Client: The target is a tryparedoxin-like protein from Haliotis: MNSVVELLGDSLVDGNGQKVDPVSLTKERTVVGLYFGAQWCPPCRQFTKQLLAFFNHMASSKQDVALQLVYLSSDEEKEDFDEYFSTMPWLAVDFEHREVEARVSKHFNIVGLPTLILIDGATGDIITERGTSLIREDPEGERFPWRNDSE

The starting minibinder is: SEEDQPDEGLTPEEKEERRLRIRVARFLGQIRFNYAGWLRVLAESGDPAQLEEYRAAMRKAYRGLDKAARKSKNSGDLKRQAEALMRAVQ

Consultant: All structures and binding effects here, however plausible, are computed rather than measured.

Client: What is expected from binder substitutions F27Y/M86L/A88E? F27 rests against target E76; the other two, in helix 3, make no steady contact.

Consultant: Binding is likely impaired, so the start remains the parent. Y27 keeps that contact and adds a hydrogen bond to target E77, which leaves the decline unexplained.

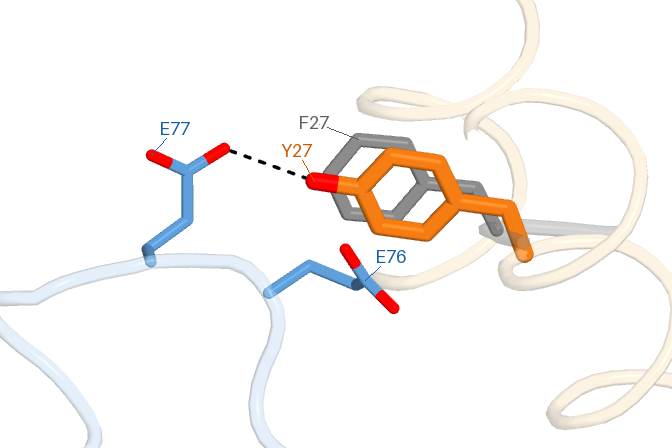
F27Y beside target E76 and E77, with the old side chain gray, the new orange and target residues blue. The close-ups each come from a single predicted structure, whose polar contacts are dashed; only those that persist from model to model count as bonds in the text.

Client: Would F33H be worth keeping? F33, in helix 1, lies against target W40, C41 and L113.

Consultant: No, predicted binding declines sharply. H33 retains target W40 and C41 but loses L113. A smaller, more polar ring probably suits this hydrophobic patch poorly.

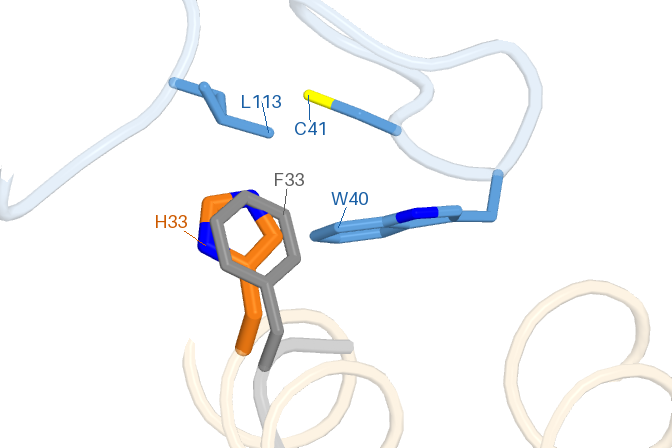
F33H with target W40, C41 and L113.

Client: Does F27Y alone, next to target E76, enhance binding?

Consultant: Yes, predicted binding improves, and this mutant becomes the parent. The added hydroxyl bonds to target E77, plausibly suiting this acidic patch, and binder F33 gains target P43. The earlier decline therefore seems due to M86L, A88E or both.

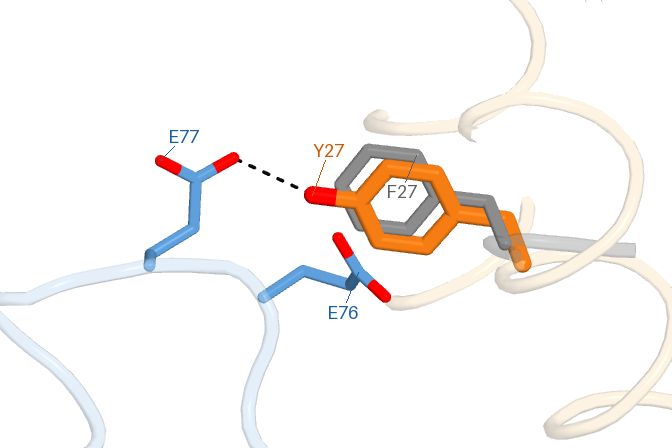
F27Y with target E76 and E77.

Client: How should Y54D compare with this parent? Y54, in helix 2, covers target P42 and P43.

Consultant: Likely much weaker. D54 trades both prolines for a salt bridge to target R45. Neighbouring contacts rearrange, with binder F33 losing target L113. The charge pair apparently cannot replace an aromatic ring against prolines.

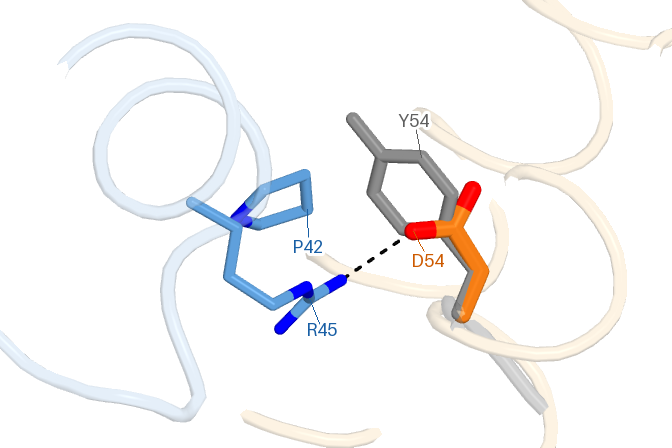
Y54D with target P42 and R45, the old binder overlaid on the new pose.

Client: Is Q30E/E53M/A57Q worth adopting? Q30 touches target W40, E53 and A57 touch target P42, and E53 also pairs with target R45.

Consultant: No, expected binding falls steeply. E30 gains a hydrogen bond to target W40, but M53 loses the salt bridge. Although M53 and Q57 still meet target P42, binder F33 and Y54 lose target L113 and P43, respectively. These losses may explain it, without singling out one substitution.

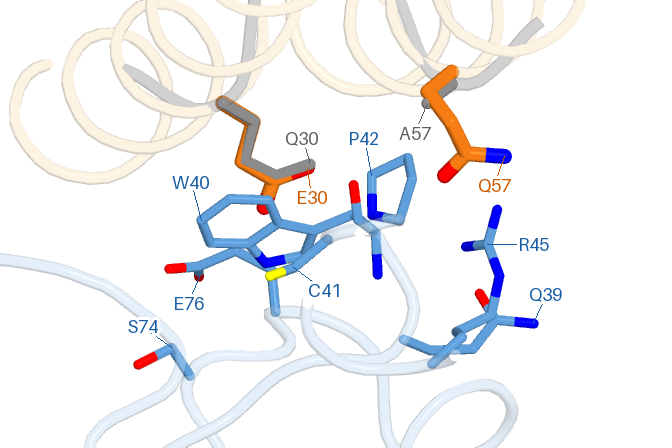
Q30E/A57Q near target W40, P42 and R45.

Client: Does R23K strengthen binding? R23, in helix 1, forms salt bridges with target E76 and E77 and hydrogen-bonds to the E76 backbone.

Consultant: No, predicted binding is essentially unaltered, and the parent stays. K23 keeps only the bridge to target E77, suggesting that a positive charge reaching this patch is enough.

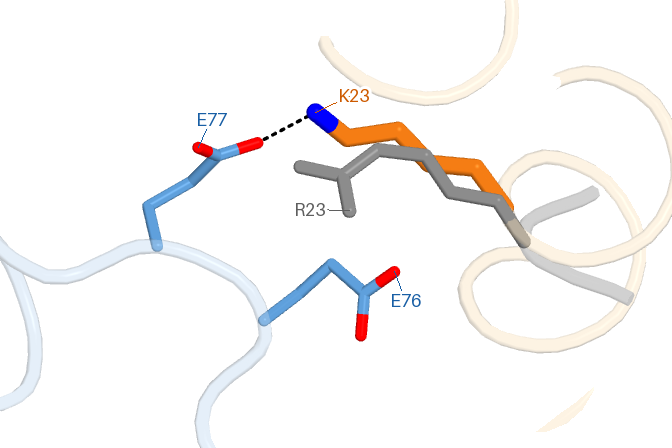
R23K with target E76 and E77.

Client: What is the forecast for Y54M, replacing the ring against target P42 and P43?

Consultant: Likely weaker than the parent. M54 holds only target P42, and binder F33 loses target L113. Methionine seems to suit this nonpolar surface better than aspartate, but lacks tyrosine's broad face.

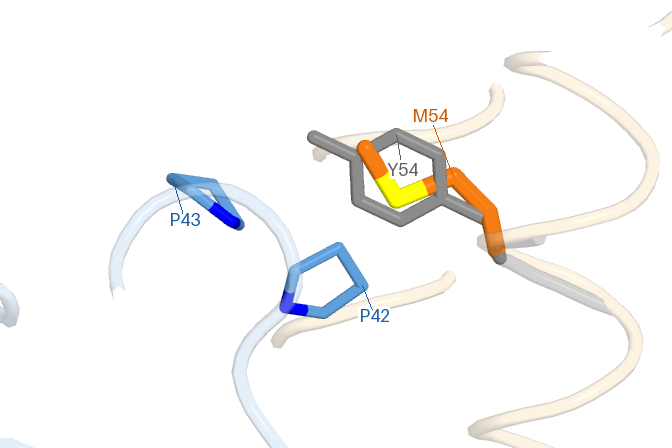
Y54M with target P42 and P43.

Client: Would you keep R26D/F33L/E53G? R26 pairs with target E76; F33 touches target W40, C41, P43 and L113; E53 meets target P42 and R45.

Consultant: No, computed binding is far worse, with no reliable placement from which to read contacts. Putting an acid near target E76, removing an aromatic ring and deleting the acidic side chain at 53 could all contribute.

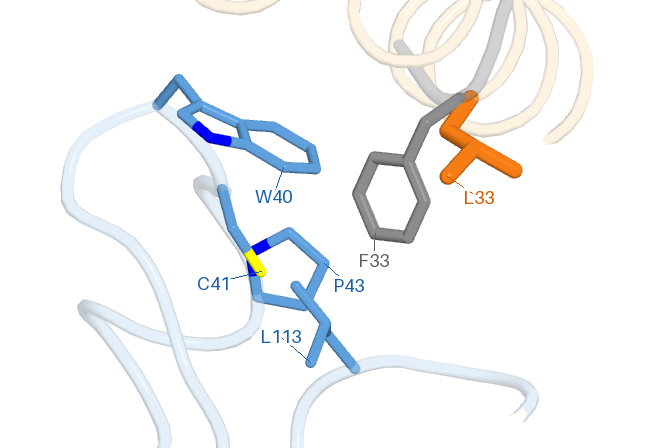
F33L overlaid on the parent's pose, with target W40, C41, P43 and L113.

Client: Does Q5A help? Q5 sits in a loop without steady target contact.

Consultant: No, expected binding is about the same, so Q5 stays. A5 makes no lasting contact either, which probably explains the indifference.

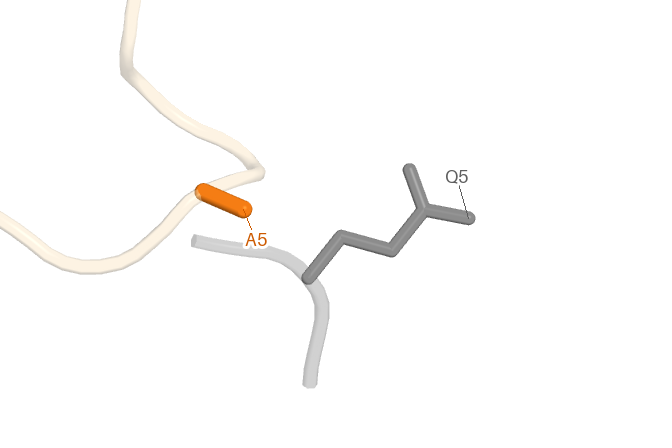
Q5A, the old binder overlaid on the new pose, with no target residue close enough to draw.

Client: What do you expect from D4G/Q30L/N34R? Loop residue D4 grazes target K106, Q30 leans on target W40, and N34 hydrogen-bonds to that tryptophan's backbone.

Consultant: Binding is likely severely impaired, and the modelled arrangement is uncertain. Losing the backbone bond is a plausible cause, but these substitutions cannot be separated here.

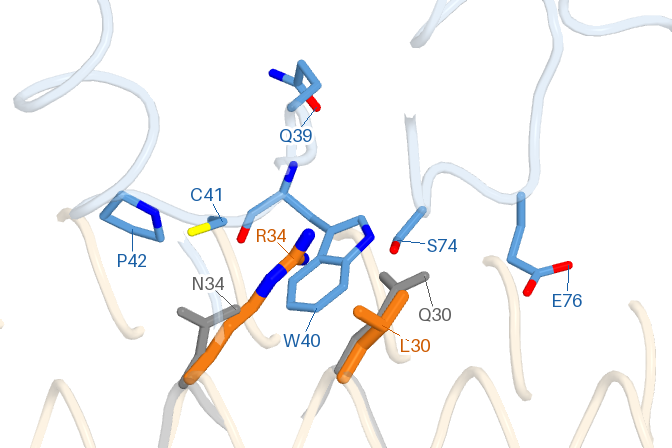
Q30L/N34R overlaid on the parent's pose, near target W40, C41 and P42.

Client: Would Q30E/F33W/A57V be worth carrying forward? Q30 meets target W40, F33 spans the target's hydrophobic patch, and A57 touches target P42.

Consultant: No, predicted binding drops greatly. E30 hydrogen-bonds to target W40 and V57 keeps target P42, but W33 loses target C41 and P43, and binder Y54 also loses P43. The larger ring may fit badly, though its effect is not isolated.

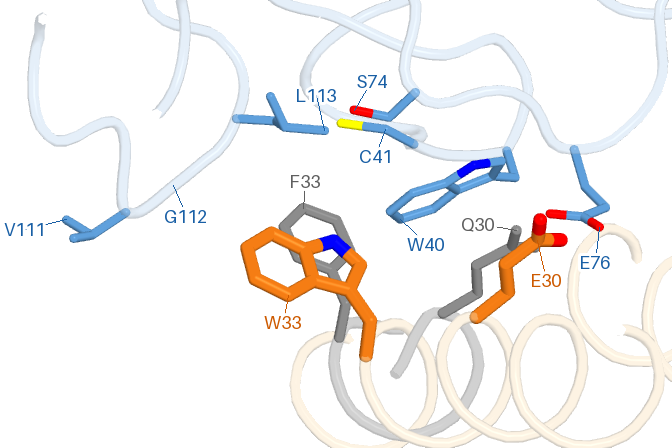
Q30E/F33W near target W40, C41 and L113.

Client: Does I22G/A57E/A88E enhance binding? Of these positions, only A57 has a steady contact, with target P42.

Consultant: Yes, modelled binding improves, and all three substitutions enter the parent. E57 keeps target P42, reaches W40 and forms a salt bridge with R45, while binder R23 settles against target E76. G22 and E88 make no steady contact, so A57E is the likeliest contributor, though that is an inference.

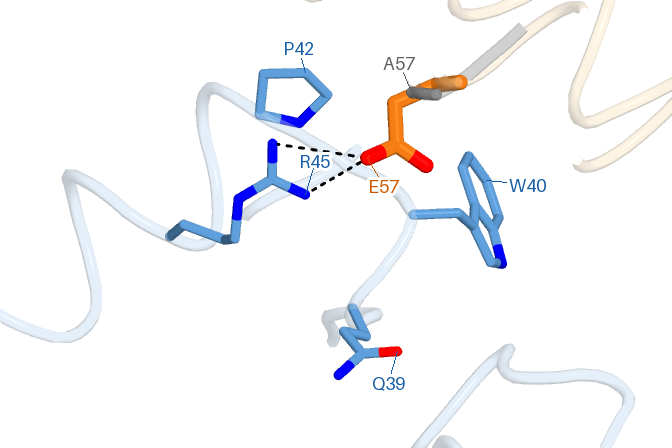
A57E with target Q39, W40, P42 and R45.

Client: How should N34D fare against the new parent? N34 bonds to the backbone of target W40.

Consultant: Likely far worse, and no dependable pose emerges. Aspartate is similar in size, but its charged side chain cannot donate a hydrogen bond, which may be what this backbone contact requires.

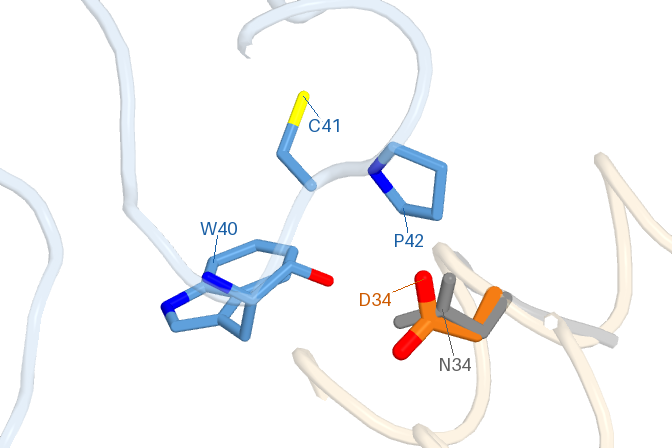
N34D overlaid on the parent's pose, with target W40, C41 and P42.

Client: Is E57L worth keeping? E57 touches target W40 and P42 and pairs with R45.

Consultant: No, expected binding declines heavily, and the binder cannot be placed with confidence. Leucine offers bulk without charge, suggesting that the bridge to target R45 matters in this parent.

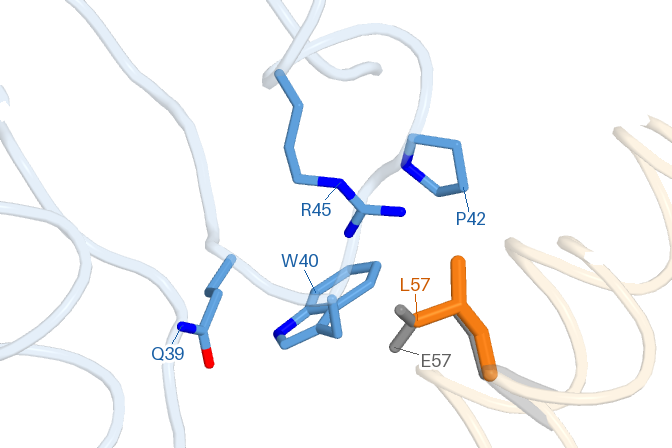
E57L overlaid on the parent's pose, with target Q39, W40, P42 and R45.

Client: Does R23N improve binding? R23 bridges target E76 and E77.

Consultant: No, it reduces predicted binding. N23 only brushes target E76. Since lysine is tolerated in the earlier parent, asparagine probably lacks the necessary charge and reach.

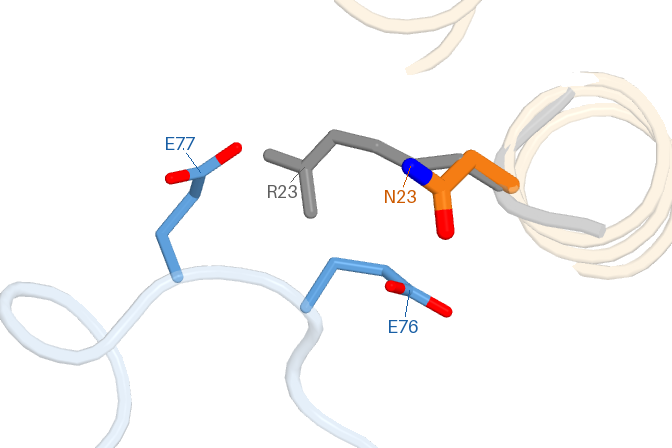
R23N with target E76 and E77.

Client: What is the outlook for N34I/Y54L/E57R? N34 bonds to target W40, Y54 covers target P42 and P43, and E57 meets target W40, P42 and R45.

Consultant: Likely much weaker than the parent. The binder shifts, and all three new residues touch target P42. R57 bonds to the backbone of target Q39 but sits near positive R45, while binder E53 loses its contacts. Repulsion and the lost contacts with target W40 and P43 may share the blame.

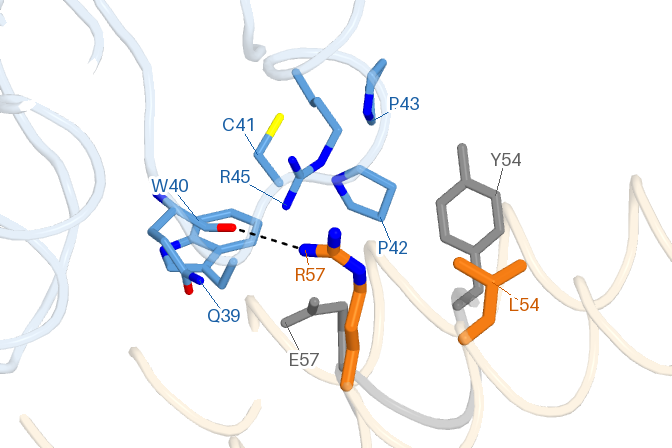
Y54L/E57R near target Q39, P42, P43 and R45.

Client: Which design is best overall?

Consultant: The I22G/F27Y/A57E/A88E mutant, predicted to bind far better than the start, with a confidently modelled interface: SEEDQPDEGLTPEEKEERRLRGRVARYLGQIRFNYAGWLRVLAESGDPAQLEEYRAEMRKAYRGLDKAARKSKNSGDLKRQAEALMREVQ

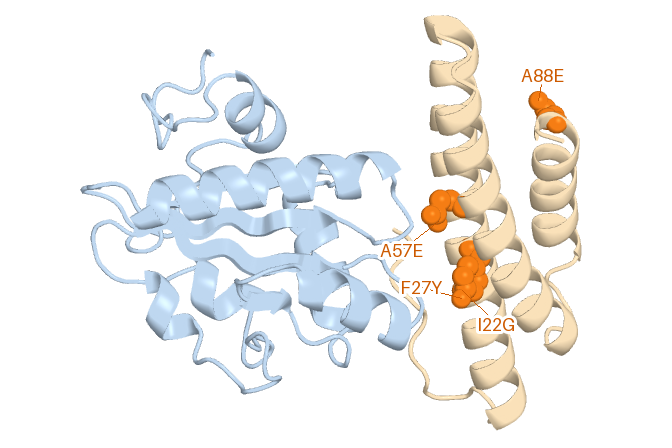
The final complex, target pale blue and binder pale orange, with side chains that differ from the start as orange spheres.

Client: What does this target want from a binder?

Consultant: The predictions favor an aromatic centre flanked by complementary charges. On binder helix 1, they favor phenylalanine at 33 against target W40, C41, P43 and L113, and asparagine at 34 for the W40 backbone, with binder Q30 alongside. Target E76 and E77 suit long, positive side chains at binder 23 and probably 26, plus tyrosine at 27.

On helix 2, they favor tyrosine at 54 over the target's prolines, and glutamate at 57 and probably 53 facing target R45. Binder K60 meets target Q39 and D80, though its importance is untested.

They disfavor replacing the rings at binder 33 and 54, making 34 acidic, or removing the charge at 23 or 57. A new hydrogen bond or salt bridge looks most useful when the existing packing survives.